A minibinder against a sensor of an ECF-type sigma factor from Lishizhenia

The surface that the binder covers is largely helical and rich in lysine and arginine. It includes a proline-containing loop, the helix that follows it, part of a second helix, and a C-terminal helix that presents several leucines among its basic residues.

The target, which may be one domain of the sensor protein, has the sequence: MKYILITLLSIIAYTTSFAQGPHPDKRPSKAEHAKIEQLKRTYFSKELRLSKEDSIAFWPIYDDYSKQLKALHHSIKSKYRCKEDNTLTETEYKKLIQEIIVLEKKEVNLKAEFMLKIGETIGYEKALKLPCLEHEFRKKLLAELKTRKKY

The starting design, a minibinder of 67 residues, is: SLEEEIDEVLEEISTDEARRFLALLNWTAGRISEEHMPEVFEEEYSHLSREETREQLVEILNEPDFQ

Predicted complex (target, then binder):
Amino acid sequence: MKYILITLLSIIAYTTSFAQGPHPDKRPSKAEHAKIEQLKRTYFSKELRLSKEDSIAFWPIYDDYSKQLKALHHSIKSKYRCKEDNTLTETEYKKLIQEIIVLEKKEVNLKAEFMLKIGETIGYEKALKLPCLEHEFRKKLLAELKTRKKY
Amino acid sequence: SLEEEIDEVLEEISTDEARRFLALLNWTAGRISEEHMPEVFEEEYSHLSREETREQLVEILNEPDFQ
Repeated sequence: MKYILITLLSIIAYTTSFAQGPHPDKRPSKAEHAKIEQLKRTYFSKELRLSKEDSIAFWPIYDDYSKQLKALHHSIKSKYRCKEDNTLTETEYKKLIQEIIVLEKKEVNLKAEFMLKIGETIGYEKALKLPCLEHEFRKKLLAELKTRKKY
Repeated sequence: SLEEEIDEVLEEISTDEARRFLALLNWTAGRISEEHMPEVFEEEYSHLSREETREQLVEILNEPDFQ
């Protein structure tokens, strides 16, 4: 549901906005993202109480998962034809739907494999906390932005 | 509440800054790769109204425990 909504909004924005050229300082920079990722590593290591050894083992697995998840999301997005009308046959549209379903199942399996591998690496109690930490981290970023704008 | 916190932040930043923050959240959440950020930002974020940006901020900050 939410991925479909985001995709629909991006297509609407694309079609209404060609008068604006890209502005380099409007999108997040590589440096900003790197800083946020450093904050994430610090936050997760603290909240999960990762030892140095566990942290060394955990982060490559997490980063590989993140890379694969990003690739899956891109593949799914690329199969939606929200900006196009009547470019394909009904059979071809059905095949795209079937391909999207296969990719969504692959995403579920990727998440399951990741959670089990993390459980084997740092323990299953800590692995089960990860979804909550992802959510809490996003809220922490909002609080950080609020605090910084006050100064 | 979370929505009140979002509204407080939005009162202090421009719509461009809000769009940038929304894109950064999606990047950090694993929804956008560095390779695709320029085109995704142009297509999905650069033209959102302030209200559309707020709606998406509420959505991504209220999401369930796993993504």

All structures and effects on binding described here are estimates from structure prediction, and none has been measured. Each variant is built on and compared with the reference, the best design up to that point.

Phe21→Tyr appears to have little effect on predicted binding. In the binder's second helix, Phe21 lies against the target's Leu141, Leu142 and Leu145. Tyrosine keeps the latter two contacts and loses the first. The shared aromatic ring probably preserves enough of the nonpolar packing, and the starting design remains the reference.

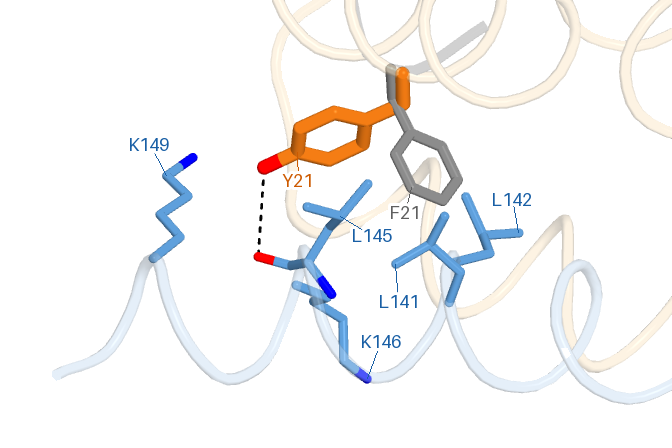
Phe21→Tyr near the target's Leu141, Leu142 and Leu145, with the old side chain in gray, the new one in orange and target residues in blue. Only one of the repeated predictions is pictured each time, with dashes for its possible hydrogen bonds; the text follows the consensus of the predictions, so the two can differ.

The predicted consequence of Trp27→Tyr is strengthened binding. The tryptophan, also in the second helix, rests on the target's Pro28, Ser29 and His33. Tyrosine keeps His33, exchanges the others for Ile36, Glu37 and Lys70, and forms a hydrogen bond to Glu37. A smaller ring tipped with a hydroxyl seems well suited to this partly polar site. The variant becomes the reference.

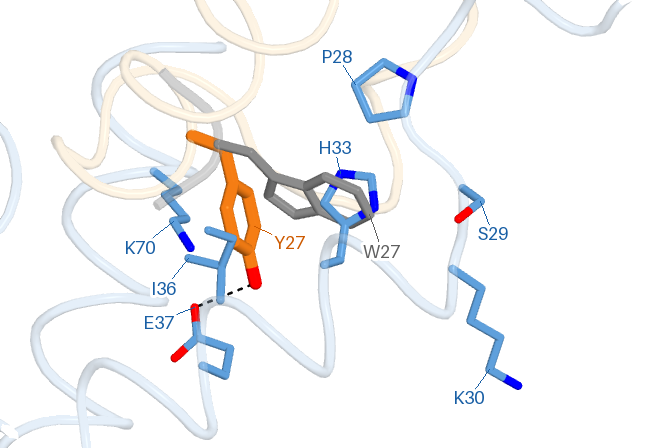
Trp27→Tyr among the target's Pro28, His33, Ile36, Glu37 and Lys70.

The Leu24→Lys variant is expected to bind the target far worse. Leu24 sits in the middle of the second helix, against the target's Pro28 and Glu32. The variant cannot be placed on the target with confidence, so its contacts are unknown. Enclosing a positive charge against an already basic surface is plausibly costly, and leucine is retained.

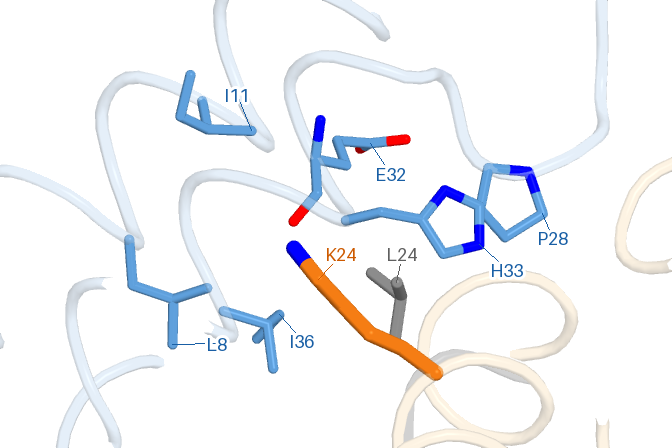
Leu24→Lys, laid onto the earlier design's pose, near the target's Pro28, Glu32, His33 and Ile36.

Against the target, the Ala23→Met variant is predicted to perform worse than the reference. Both side chains touch the target's Pro28, but with methionine the binder's Leu24, Tyr27 and Thr28 lose contacts with the target's Glu32, Ile36 and Lys40, respectively. The longer side chain may unsettle the second helix, so alanine stays.

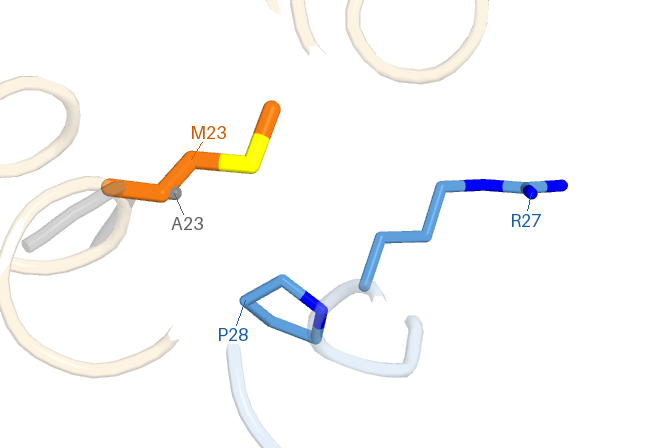
Ala23→Met beside the target's Arg27 and Pro28.

Predicted affinity for the Glu42→Asp variant goes up. Glu42, in the third helix, has no consistent partner, whereas aspartate forms a salt bridge with the target's Arg27. The binder's Leu24 also gains contact with the target's His33 and Ile36, although Thr28 loses its contacts with the target's Lys40 and Arg138. The shorter side chain probably positions the same charge more usefully, and this variant becomes the reference.

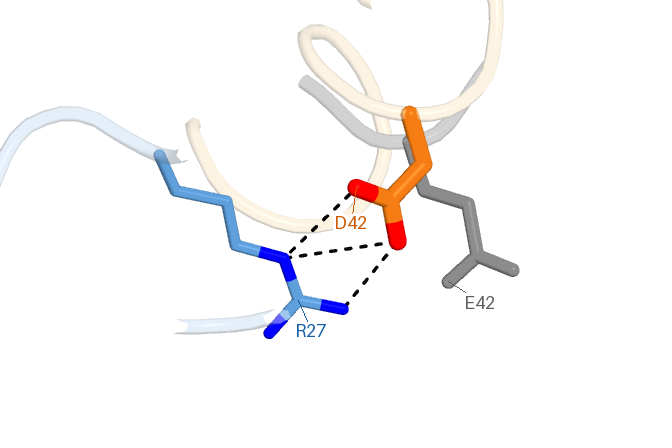
Glu42→Asp and the target's Arg27.

Together, Glu12→Leu, Thr28→Val and Glu63→Met improve predicted binding. In the first helix, Leu12 lies against the target's Lys149, where glutamate had no steady contact. Val28 keeps the threonine's contacts with the target's Ile36 and Phe137 and adds Arg138. In the binder's tail, the backbone hydrogen bond at position 63 moves from the target's His135 to Arg138. Nonpolar groups can pack along the hydrocarbon stems of lysine and arginine, which may help here, but no single mutation can be credited. All three enter the reference.

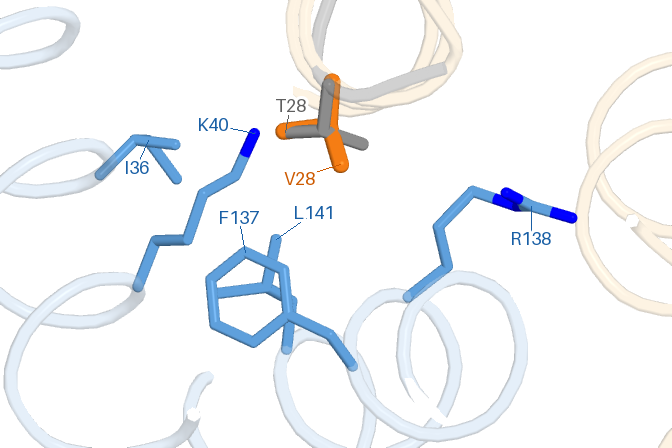
Thr28→Val among the target's Ile36, Phe137 and Arg138.

The combination of Phe21→Tyr, Leu25→Pro and Arg31→Gln appears to impair predicted binding severely. In the reference, Phe21 covers the target's leucines, Leu25 meets the target's Arg138 and Leu141, and Arg31, in a loop, only grazes the target's His73. No reliable complex emerges for the variant. Proline is the natural suspect because it disrupts helical hydrogen bonding, but its effect is not isolated. The combination is discarded.

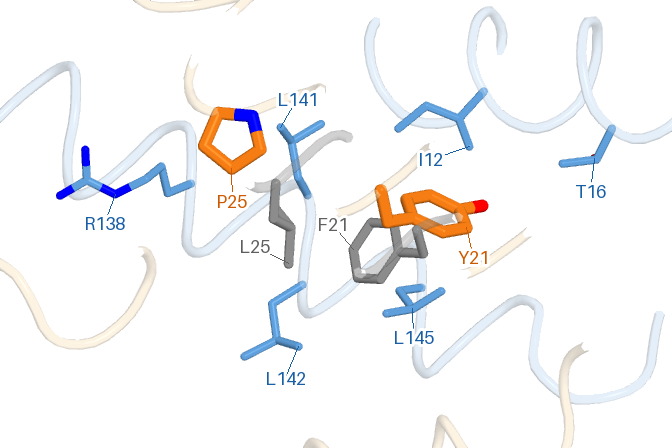
Phe21→Tyr and Leu25→Pro with the target's Arg138, Leu141, Leu142 and Leu145.

The modelled consequence of Pro38→Asn is preserved binding. Either residue at this third-helix position contacts the target's Arg27, and the other contacts are unchanged. The proline ring therefore seems dispensable, but with nothing gained the reference stands.

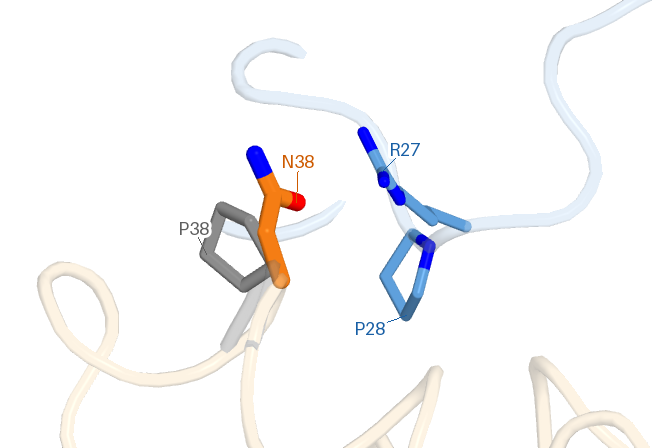
Pro38→Asn beside the target's Arg27 and Pro28.

The Val28→Asp variant is expected to bind less well. Aspartate keeps the valine's contacts and adds salt bridges with the target's Lys40 and Arg138. However, it also brings a negative charge close to the target's Glu134, and the binder's Ile60 and Met63 lose their backbone hydrogen bonds with Arg138. Repulsion, together with the cost of shedding water beside the target's Ile36 and Phe137, may outweigh the new ion pairs. Valine is kept.

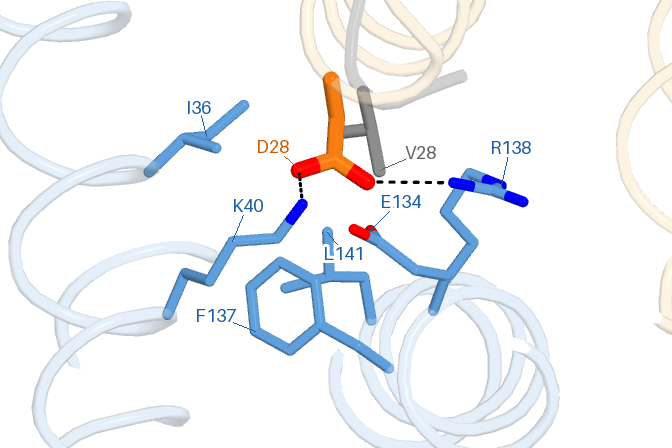
Val28→Asp among the target's Ile36, Lys40, Glu134, Phe137 and Arg138.

The variant carrying Glu17→Ser, Phe21→Tyr and Asp42→Ile is predicted to perform far worse than the reference. It removes the acids that pair with the target's Lys149 and Arg27, and its position on the target is too uncertain to interpret. Since Tyr21 alone is tolerated in the starting design, the lost charges are the likelier cause, though the effects cannot be separated. None of these mutations is kept.

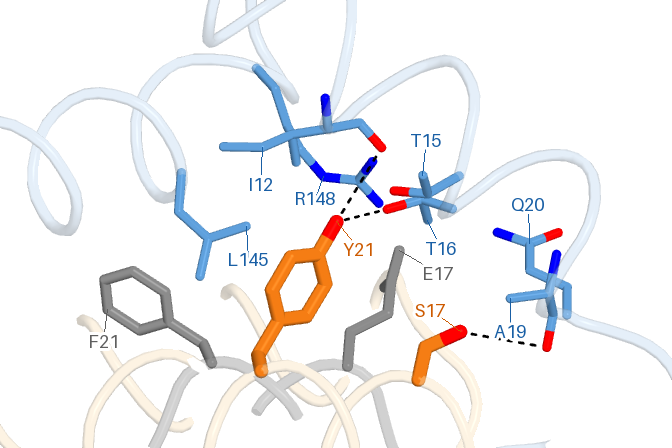
Phe21→Tyr and Glu17→Ser with the target's Ile12, Thr16, Leu145 and Arg148.

Predicted affinity for the variant with Glu5→Asn, Leu24→Met and Leu25→Tyr goes down sharply. In the first helix, position 5 trades contact with the target's Leu142 for a hydrogen bond to Lys146. Met24 keeps the leucine's partners except the target's Glu32. Tyr25 hydrogen bonds to the target backbone at Arg138 and Leu142, but both it and the binder's Phe21 lose contact with the target's Leu141. The new hydrogen bonds apparently fail to compensate for poorer nonpolar packing, and the reference is unchanged.

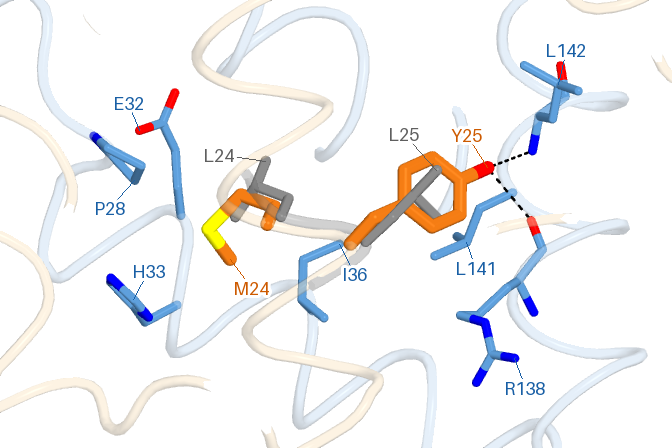
Leu24→Met and Leu25→Tyr with the target's Pro28, Ile36, Arg138, Leu141 and Leu142.

Glu5→Gly, Glu17→Gln and Met63→His together greatly weaken modelled binding. Gly5 leaves the target's Leu142 and scarcely reaches Leu145. Gln17 gives up the salt bridge with the target's Lys149 and lies instead against the target's Ile12 and Thr16, while His63 loses the backbone hydrogen bond with the target's Arg138. Any of these losses could contribute, as could the tendency of glycine to destabilize a helix. The variant is set aside.

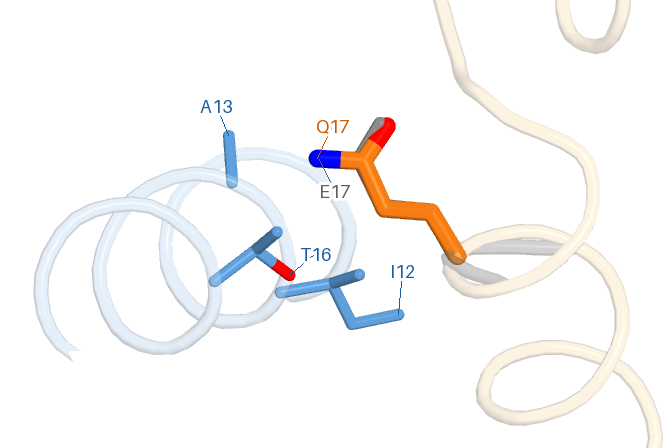
Glu17→Gln near the target's Ile12, Ala13 and Thr16, with the old binder laid onto the new pose.

Leu61→Phe appears to impair predicted binding. At this fourth-helix position, phenylalanine keeps the leucine's contacts with the target's Arg138, Lys139 and Leu142, but the backbone hydrogen bond with His135 disappears. The binder's Leu2 also parts from the target's Lys139. The ring may be too bulky to sit as closely, and leucine remains.

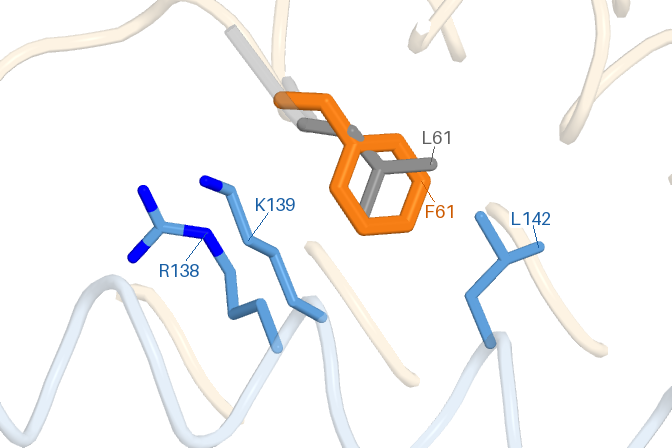
Leu61→Phe against the target's Arg138, Lys139 and Leu142.

The computed consequence of Phe21→Met is greatly weakened binding. Methionine retains the target's Leu142 and Leu145 but not Leu141. Tyrosine loses the same contact without penalty in the starting design, so that loss alone is an insufficient explanation. A broad, rigid ring may cover this patch in a way that a flexible chain cannot. Phenylalanine is retained.

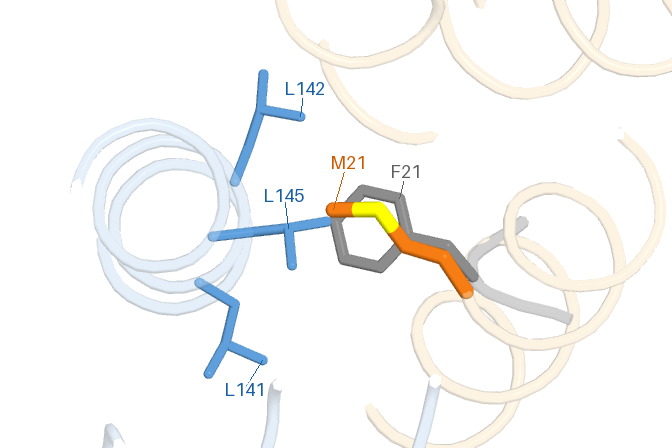
Phe21→Met facing the target's Leu141, Leu142 and Leu145.

The Phe21→Leu variant is expected to bind far worse. Leucine loses the target's Leu141 and makes only marginal contact with Leu142 and Leu145, while the binder's Leu24 loses the target's His33. Taken with the tyrosine and methionine variants, this suggests that the site needs the reach and shape of an aromatic ring as well as hydrophobicity. The reference keeps Phe21.

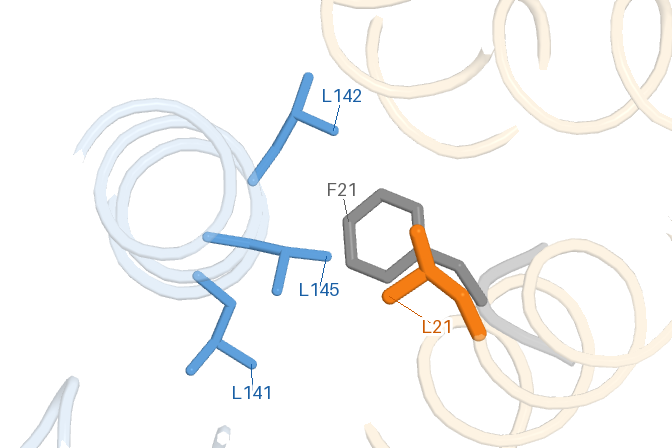
Phe21→Leu facing the target's Leu141, Leu142 and Leu145.

Against the target, the Phe66→Leu variant is predicted to perform on par with the reference. Phe66, in the binder's tail, rests on the target's Pro131, which leucine hardly reaches. This peripheral contact probably contributes little, and the mutation is not carried forward.

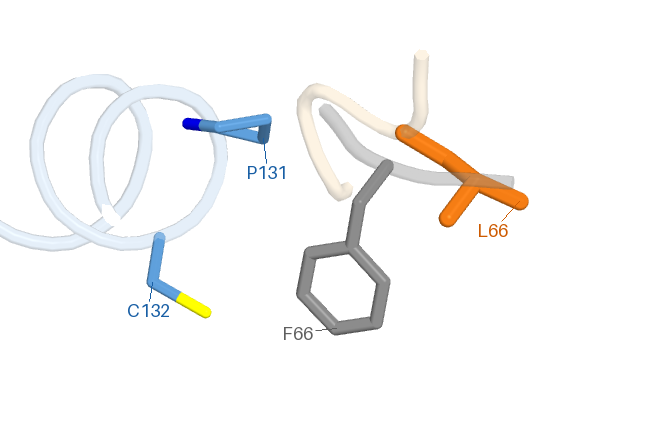
Phe66→Leu near the target's Pro131 and Cys132.

Predicted affinity for the Glu34→Gln variant goes down steeply. Both side chains, in the third helix, lie against the target's His33, and the contacts do not explain so large a change. Losing a negative charge may reduce the general attraction to the basic target, and the binder's Arg19 now lies near the like-charged Lys26 of the target, but either explanation is tentative. Glutamate stays.

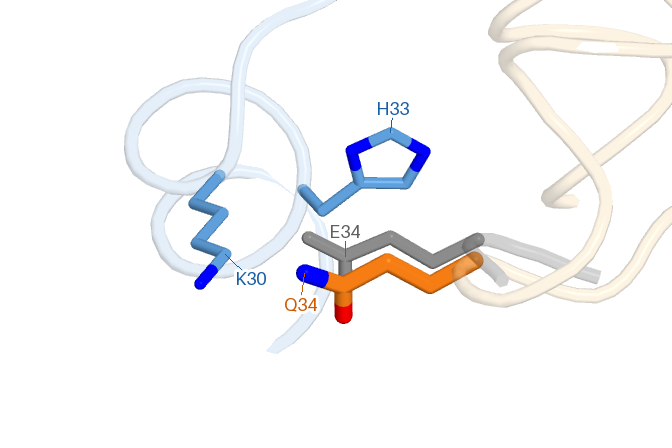
Glu34→Gln near the target's Lys30 and His33.

The best design overall carries Glu12→Leu, Trp27→Tyr, Thr28→Val, Glu42→Asp and Glu63→Met. It is predicted to bind far better than the starting design, and its interface is modelled with confidence.

Its sequence is: SLEEEIDEVLELISTDEARRFLALLNYVAGRISEEHMPEVFDEEYSHLSREETREQLVEILNMPDFQ

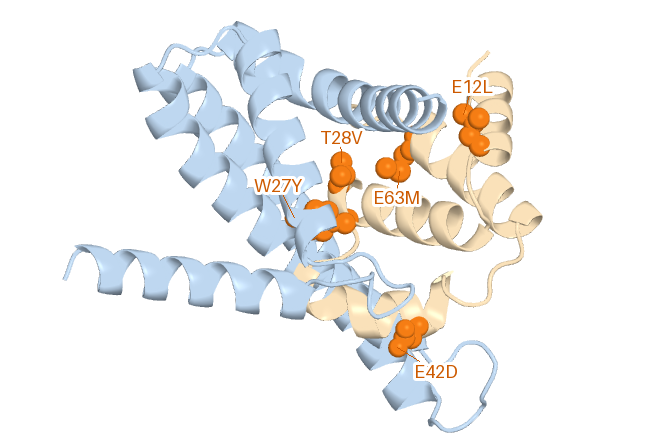
The final complex, with the target in pale blue, the binder in pale orange and the side chains that differ from the start as orange spheres.

For this target, the predictions favor a largely nonpolar face on the binder's second helix. Position 21 is best served by an aromatic ring over the target's leucines at 141, 142 and 145. Leucines at binder positions 24 and 25 and a small uncharged residue at 28 continue this face across the target's Pro28, Ile36, Phe137 and Leu141, and tyrosine at 27 adds a hydrogen bond to the target's Glu37. Alanine is preferred to methionine at 23, and leucine to phenylalanine at 61.

Around this core, the predictions favor acidic side chains: Asp42 opposite the target's Arg27, Glu34 for reasons that remain unclear, and probably Glu17 opposite the target's Lys149, although it is altered only in combinations. Binder positions 38 and 66 tolerate the substitutions tried. The changes to avoid are charge at 24 or 28, even where salt bridges can form, an aliphatic side chain at 21, removal of the surrounding acids and, probably, proline within the second helix.